The antibody covers a largely helical face of a ribosome-associated protein from Micrococcaceae. An acidic loop lies near the middle of this surface, with nonpolar patches and a few basic side chains around it.

Target sequence: MLVGDNRGMSTKSETLAIRDDMIRLGQALKLANVVEDGVEAREAIQAGDIQVNGETETRRGRQLHAGDVITIPELNLDLRIETA

Starting antibody: VH: QVQLVQSGAEVKKPGSSVKVSCKASGGSISNLQLSWVRQAPGQGLEWMGWIVPLVSLKNYAQKFQGRVIITADESSNTAYMELNSLKSEDTAVYYCAKMRDNNIDDDSDDEKVDKGIWGQGTMVTVSS VL: DIVLTQTPLSLPVSLGDQASISCRSSQSVPKTFGSFYVHWYLQKPGQSPKLLIYKVSNRASGVPDRFSGSGSGTDFTLKISRVEAEDLGVYFCSQSDGLTGFTFGAGTKLELK

Co-folded model of the target and the binder:
Amino acid sequence: MLVGDNRGMSTKSETLAIRDDMIRLGQALKLANVVEDGVEAREAIQAGDIQVNGETETRRGRQLHAGDVITIPELNLDLRIETA
Amino acid sequence: QVQLVQSGAEVKKPGSSVKVSCKASGGSISNLQLSWVRQAPGQGLEWMGWIVPLVSLKNYAQKFQGRVIITADESSNTAYMELNSLKSEDTAVYYCAKMRDNNIDDDSDDEKVDKGIWGQGTMVTVSS
Amino acid sequence: DIVLTQTPLSLPVSLGDQASISCRSSQSVPKTFGSFYVHWYLQKPGQSPKLLIYKVSNRASGVPDRFSGSGSGTDFTLKISRVEAEDLGVYFCSQSDGLTGFTFGAGTKLELK
């Protein structure tokens, strides 16, 4: 099910199944198809629009591992990192 | 950069299935966000779904849910779109396309905009 | 469901003319990360579509500066300052939104008078 302009109370949750032990936050946003390009990923992260495990993260190089959760409040979306 | 080459035209009977291939070159299929879009004769474009193989993420347009299966095979560097239970209204040119810059090889500010890459299209004709 | 309505459906021009194509959304297009995800494509006869403009006003690589895009909310416009023969074909606007898919307008055929 797609996440769009969400006016309801529920948060959508999607899973990114990574092959390696780690993925960087900027890469994760690009691969989750929530940004148009890497510049947008960097700008959204640096502007504080992205949370990791409930806390704002401003470094696009933040390393993510299985069990980490990216939250994008503007999209009402959680992205959970899991191993493939 | 990335090039997408699709399988040849097909003629199908109603009720059958078609599987269109989209082979990538100049980059790994796993690093792409790849959409399938169709265009009926004389009509506009209709998005069918997308896949991001590297993170096992897919999405299908609601109209095609239950009839379309989008897959990727990294060993052949090829994506596939299978459409089942064909009807005459499924007669169209089917395209694979990279519509966003989701290339994992580029995790920095890249001046190159590696989006808007389309395959040449595959005509699928559904007739009795 | 968002519907994109393009006007006109056919736009006859002479070479050198300025052309303007409208794309109207049935609902206000949301801004995501400060941008409207509205794009423009050109499809020449017998060819696949090619990206011209992304996120309203950004030209894709290799697209001449005679192409420009603008708009916000529900109304988006593509302009060609001086039409050349290579610009003839069908123009589509599209909208995308996060993990949501893509929606396309019905197209505007730019053709010689």

All structures, and the effect of every change, are computed predictions rather than measurements. Residues are numbered sequentially along each chain, not by an antibody scheme. Each candidate is compared with the baseline, the best design so far.

At the start, heavy CDR-H2 lies against target L16, R19, L31 and A32, while CDR-H3 reaches target K30, N33, E36 and R42. Light F33 nestles among target V35, A44, I50 and I72.

## Candidate 1: heavy 104

Changing I to V at heavy position 104, in CDR-H3, is predicted to be neutral. The isoleucine rests on target Q27 and L31, and the shorter valine keeps only L31, so the reach to Q27 seems dispensable. The baseline stays.

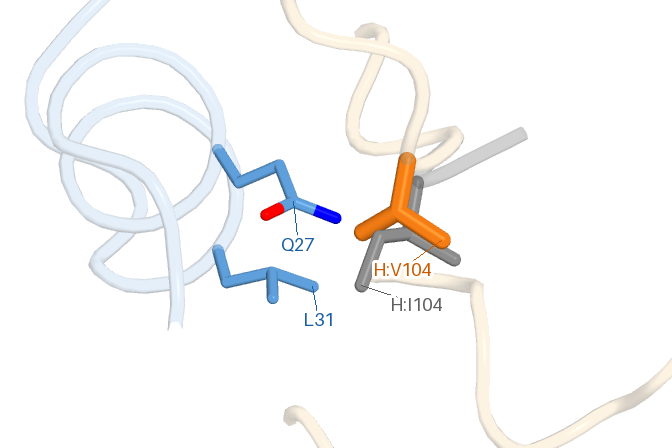
Heavy I to V at position 104 beside target Q27 and L31, with the old side chain gray, the new one orange and target residues blue. Here and below, any dashes link polar atoms that lie close in one sampled model; only those that persist from model to model count as bonds in the text.

## Candidate 2: heavy 54

With L to V at heavy position 54, predicted affinity holds steady. Both side chains lie against target R19 and L31, so a smaller nonpolar group apparently serves this part of CDR-H2 equally well. The leucine remains.

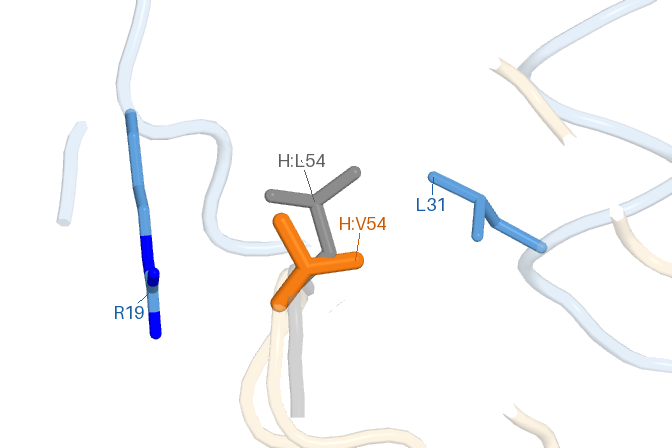
Heavy L to V at position 54, with target R19 and L31.

## Candidate 3: heavy 33

Q to L at heavy position 33, in CDR-H1, is also predicted to be neutral and is not kept. Leucine sits against target N33 just as glutamine does, suggesting that the amide adds little to this contact.

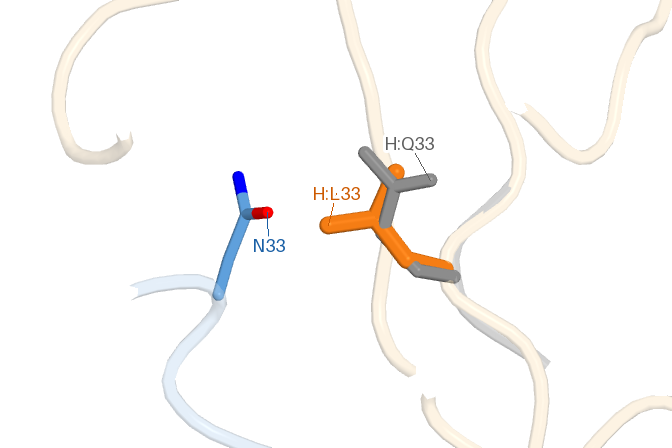
Heavy Q to L at position 33, next to target N33.

## Candidate 4: light 32

T to I at light position 32 is predicted to be beneficial, and becomes part of the baseline. This CDR-L1 residue touches target L75 before and after. No new partner explains the gain, though replacing a hydroxyl with hydrocarbon plausibly makes a better match for a leucine.

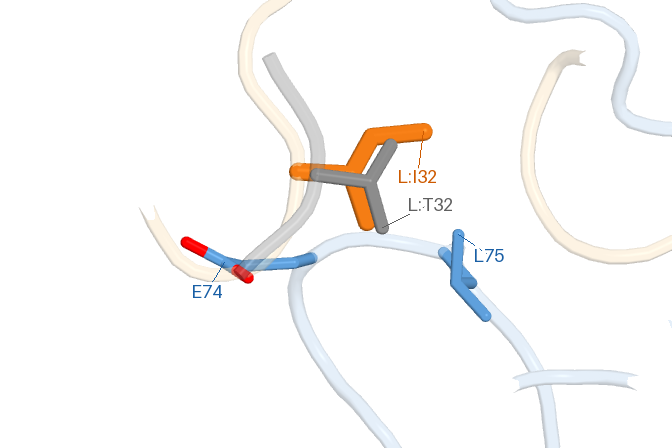
Light T to I at position 32, with target E74 and L75.

## Candidate 5: light 37

Changing Y to L at light position 37 leaves predicted affinity about the same. The CDR-L1 tyrosine lies against target E36 and E40 and hydrogen bonds to E40; leucine touches only E36. Light K55 also loses its salt bridge to target E40, while heavy D110 gains one to target K30, perhaps compensating. The tyrosine stays.

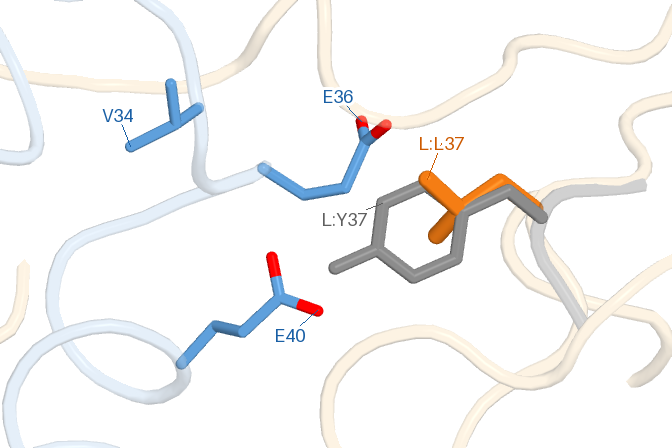
Light Y to L at position 37, with target V34, E36 and E40.

## Candidate 6: heavy 109

D to W at heavy position 109 is predicted to be neutral, so the baseline holds. The aspartate touches target V39 and forms a salt bridge with target R42, whereas tryptophan settles against target G26 and R60. This stretch of CDR-H3 seems able to trade a charge pair for packing.

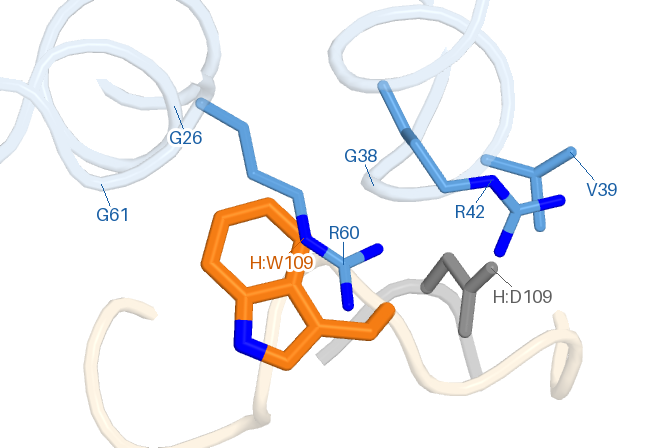
Heavy D to W at position 109, with target G26, V39, R42 and R60.

## Candidate 7: heavy 102, 108 and 115

Three heavy changes come together: N to T at position 102, S to A at position 108 and K to R at position 115. Predicted affinity is essentially unchanged, and none is kept. Heavy T102 sits closer against target K30 and L31 than the asparagine, heavy A108 gives up a glancing contact with target R60, and heavy R115 preserves the salt bridge to target D37.

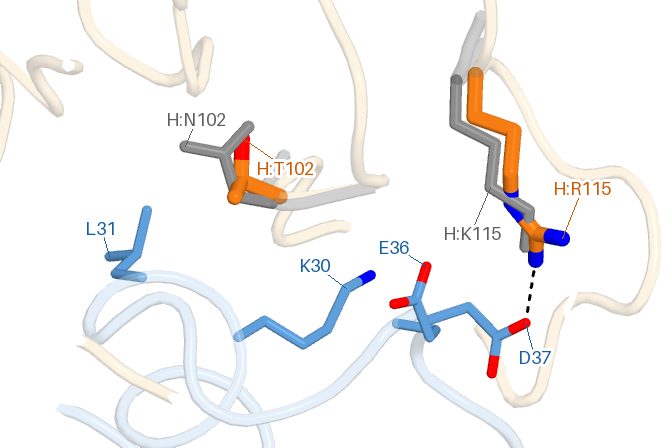
Heavy K to R at position 115 and N to T at position 102, with target K30, L31, E36 and D37.

## Candidate 8: light 33

With F to R at light position 33, predicted affinity falls. The phenylalanine is surrounded by target V35, E40, A44, D49, I50 and I72. Arginine keeps A44 and the backbone hydrogen bond to target E74, and forms a salt bridge with D49, but loses the other packing. A charge pair at the rim is probably poor compensation for vacating a largely nonpolar pocket. The phenylalanine stays.

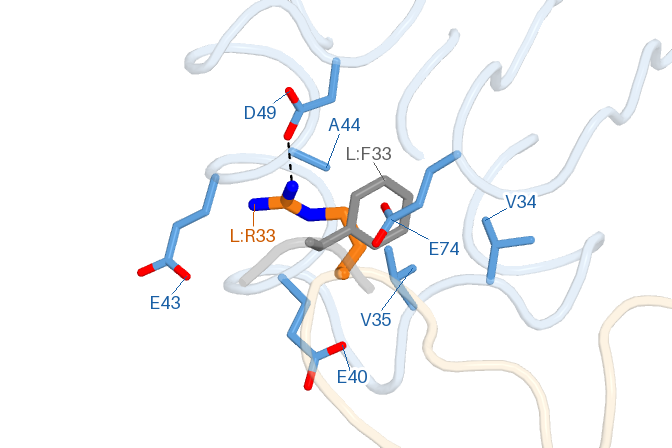
Light F to R at position 33, with target V35, E40, A44, D49 and E74.

## Candidate 9: heavy 57 and 103, light 96

L to N at heavy position 57, N to L at heavy position 103 and S to D at light position 96 are together predicted to be strongly deleterious, and are dropped. Heavy N57 loses the leucine's contacts with target E14 and A32. Heavy L103 lies against target K30 and L31 in place of a backbone hydrogen bond to K30. Light D96 loses the serine's faint contact with target E36, possibly through charge repulsion. The whole antibody shifts, and no single change can be blamed.

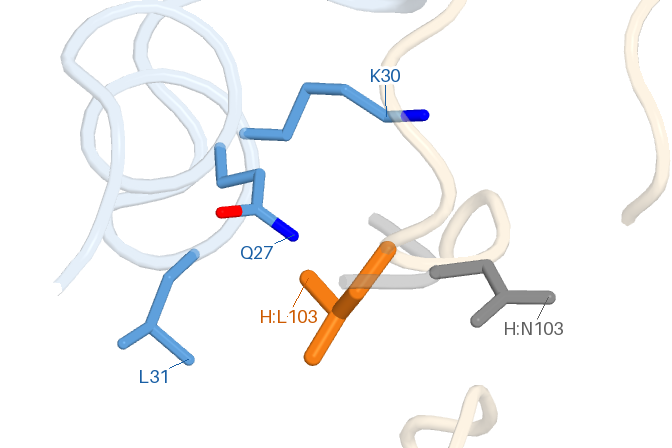
Heavy N to L at position 103, with target Q27, K30 and L31.

## Candidate 10: heavy 33, 106 and 107

The heavy chain takes Q to R at position 33, D to G at position 106 and D to E at position 107, and predicted affinity falls. Heavy R33 adds hydrogen bonds to target N33 and the K30 backbone, while the other two positions at most graze the target. However, heavy R100 loses a hydrogen bond to target N33, and heavy D101 its backbone bond to target E36. The new arginine may disturb its neighbors, or glycine may loosen the loop. The baseline stands.

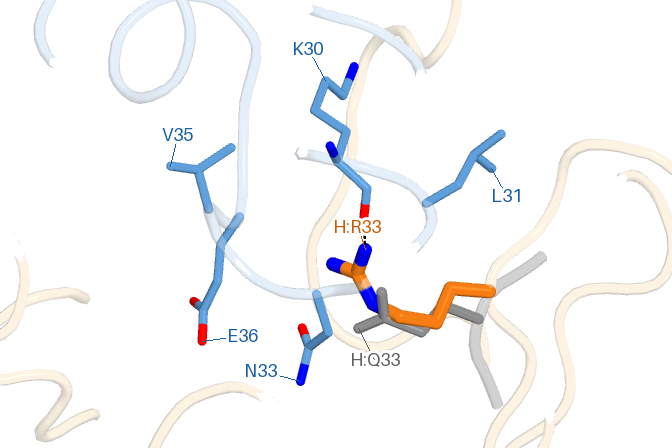
Heavy Q to R at position 33, with target K30, N33 and E36.

## Candidate 11: heavy 100

R to G at heavy position 100 is predicted to be deleterious. The arginine hydrogen bonds to the side chain and backbone of target N33 and forms a salt bridge with target E36. Glycine makes no lasting contact, and the backbone bond from heavy D101 to target E36 goes too. The arginine appears to anchor CDR-H3 on the acidic loop, and it remains.

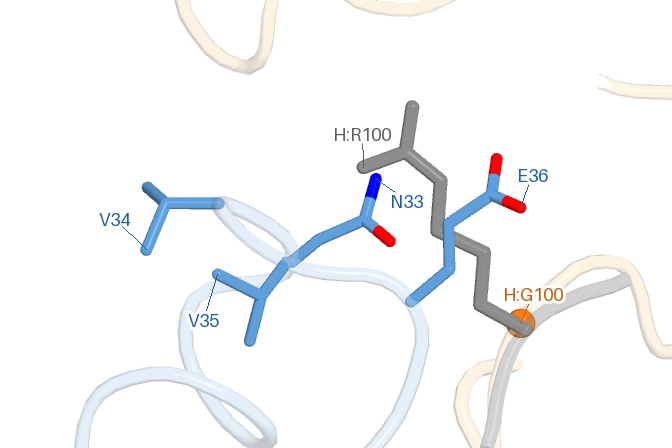
Heavy R to G at position 100, with target N33, V34, V35 and E36.

## Candidate 12: light 37

Y to R at light position 37 raises predicted affinity and joins the baseline. Where tyrosine offers a hydrogen bond to target E40, arginine forms salt bridges with both E36 and E40 and hydrogen bonds to the target V34 backbone. Since leucine here is neutral, the gain likely comes from positive charge and added donors rather than from removing the ring.

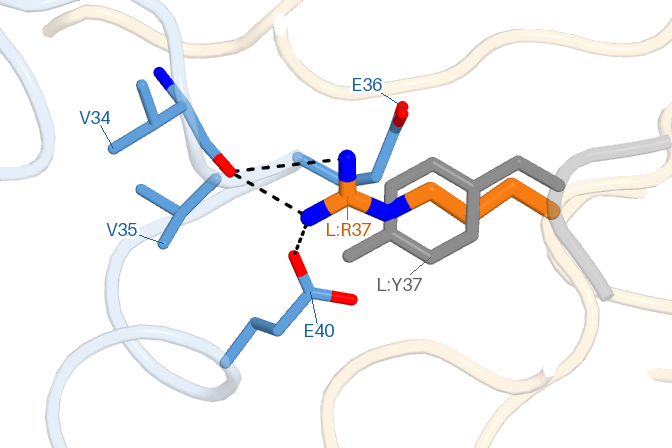
Light Y to R at position 37, with target V34, E36 and E40.

## Candidate 13: heavy 100

On the new baseline, R to G at heavy position 100 again lowers predicted affinity and is set aside. The salt bridge to target E36 and the hydrogen bond to the target N33 backbone disappear. Light R37 apparently cannot stand in for this arginine, although both engage the same glutamate.

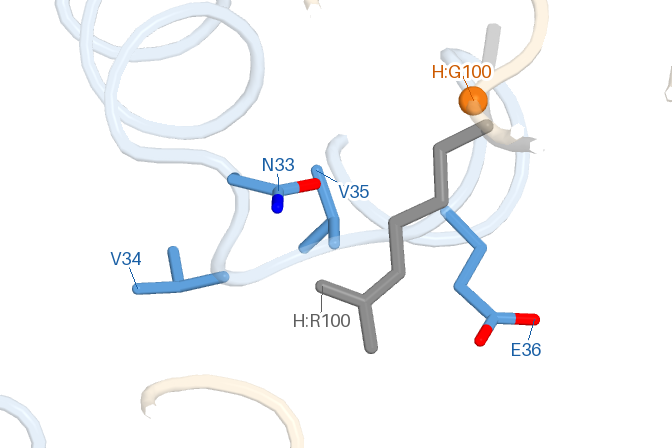
Heavy R to G at position 100, beside target N33 and E36.

## Candidate 14: heavy 54

L to Y at heavy position 54 is predicted to be neutral, and leucine is retained. Either residue lies against target R19 and L31 and hydrogen bonds to R19 through its own backbone. With valine also tolerated, side-chain size seems to matter little here.

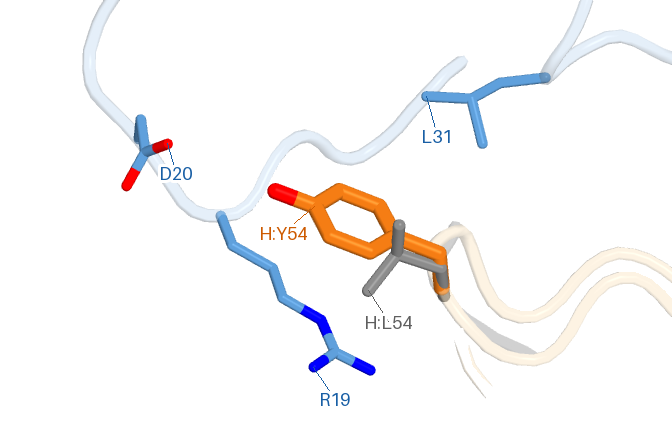
Heavy L to Y at position 54, with target R19, D20 and L31.

## Candidate 15: heavy 57 and 100, light 96

L to P at heavy position 57, R to K at heavy position 100 and S to R at light position 96 are jointly predicted to be beneficial, and all enter the baseline. Heavy K100 keeps the salt bridge to target E36 but releases the target N33 backbone. Light R96 takes up that hydrogen bond and replaces the serine's hydrogen bond to E36 with a salt bridge. Heavy P57 touches target E14 instead of A32, and heavy L54 moves from target R19 to pair backbones with target A17. Either the added charge or the repositioned CDR-H2 could be responsible.

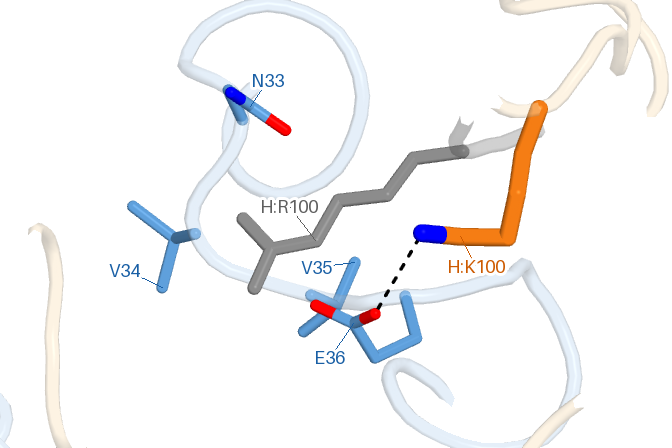
Heavy R to K at position 100, with target N33, V34, V35 and E36.

## Candidate 16: heavy 102, light 33 and 99

With N to Y at heavy position 102, F to V at light position 33 and L to P at light position 99, predicted affinity falls sharply. Heavy Y102 turns glancing contacts into packing against target K30 and D37, and light P99 adds target V34 to its contact with L77. Light V33, however, reaches only target E43 and A44, losing most of the pocket and the hydrogen bond to E74. That loss is a likely cause, given candidate 8, although it is not isolated here. None is kept.

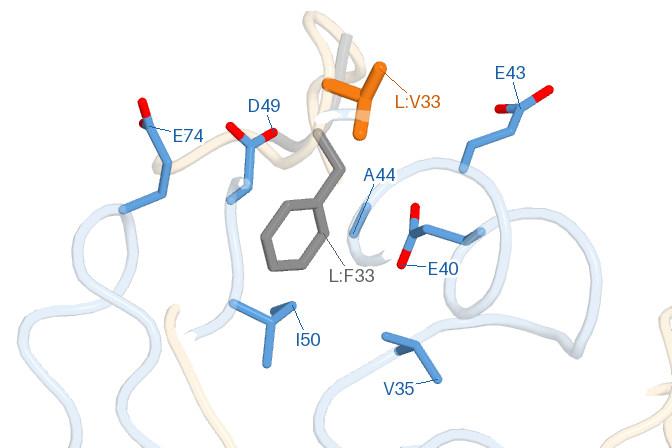
Light F to V at position 33, with target V35, E43, A44, I50 and E74.

## Candidate 17: heavy 108, light 96 and 99

The combination of S to D at heavy position 108, R to Y at light position 96 and L to I at light position 99 is predicted to be strongly deleterious, and the baseline holds. Light Y96 only grazes target N33 and E36, without the arginine's hydrogen bond or salt bridge. Heavy D108 loses a faint contact with target R60, and light I99 leaves target L77 for M1 and V3 as the antibody shifts. Losing the charge at light 96 plausibly contributes, but the effects cannot be separated.

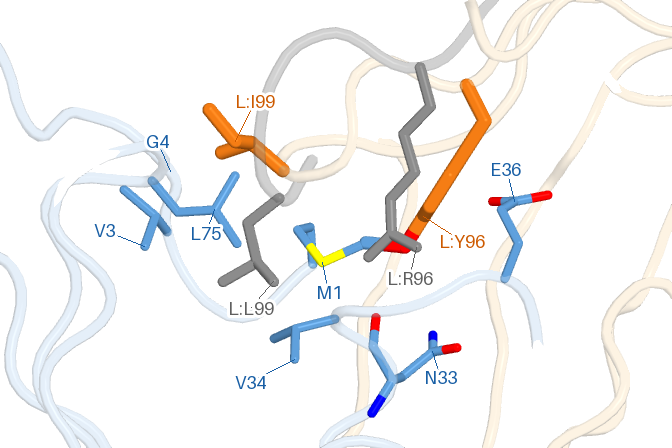
Light L to I at position 99 and R to Y at position 96, with target M1, V3, N33 and E36.

## The final design

Candidate 15 is the best overall, with a confidently modelled interface and predicted affinity far above the start. It carries light I32, R37 and R96, and heavy P57 and K100.

Final antibody: VH: QVQLVQSGAEVKKPGSSVKVSCKASGGSISNLQLSWVRQAPGQGLEWMGWIVPLVSPKNYAQKFQGRVIITADESSNTAYMELNSLKSEDTAVYYCAKMKDNNIDDDSDDEKVDKGIWGQGTMVTVSS VL: DIVLTQTPLSLPVSLGDQASISCRSSQSVPKIFGSFRVHWYLQKPGQSPKLLIYKVSNRASGVPDRFSGSGSGTDFTLKISRVEAEDLGVYFCSQRDGLTGFTFGAGTKLELK

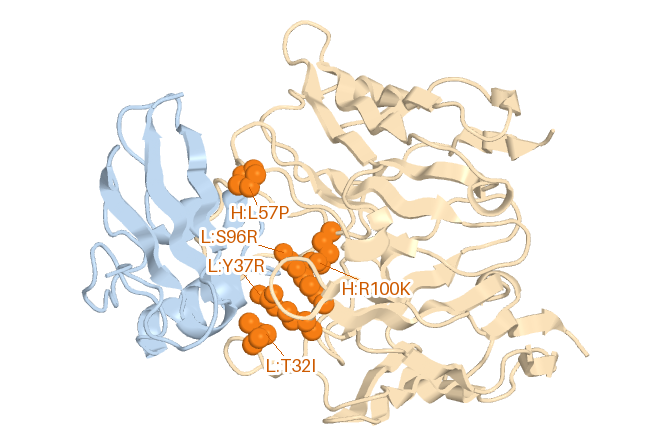
The final complex, with the target pale blue, the binder pale orange and side chains that differ from the start as orange spheres.

## What this target wants

The predictions favor positive charge around target E36 and E40, supplied by light R37, K55 and R96 and heavy K100. The two arginines also donate hydrogen bonds to the backbone of target N33 and V34. A second anchor is light F33, in the pocket lined by target V35, A44, I50 and I72, with isoleucine favored beside it at light 32. Heavy CDR-H2 pairs its backbone with the target strand at T15 and A17, while the individual changes tried at heavy 54, 104 and 109 make little predicted difference.

The predictions argue against glycine at heavy 100 and arginine at light 33. Less certainly, because these come only in combinations, they disfavor a small side chain at light 33 and an acidic or aromatic one at light 96. New contacts elsewhere do not appear to make up for weakening the grip on either the acidic loop or the nonpolar pocket.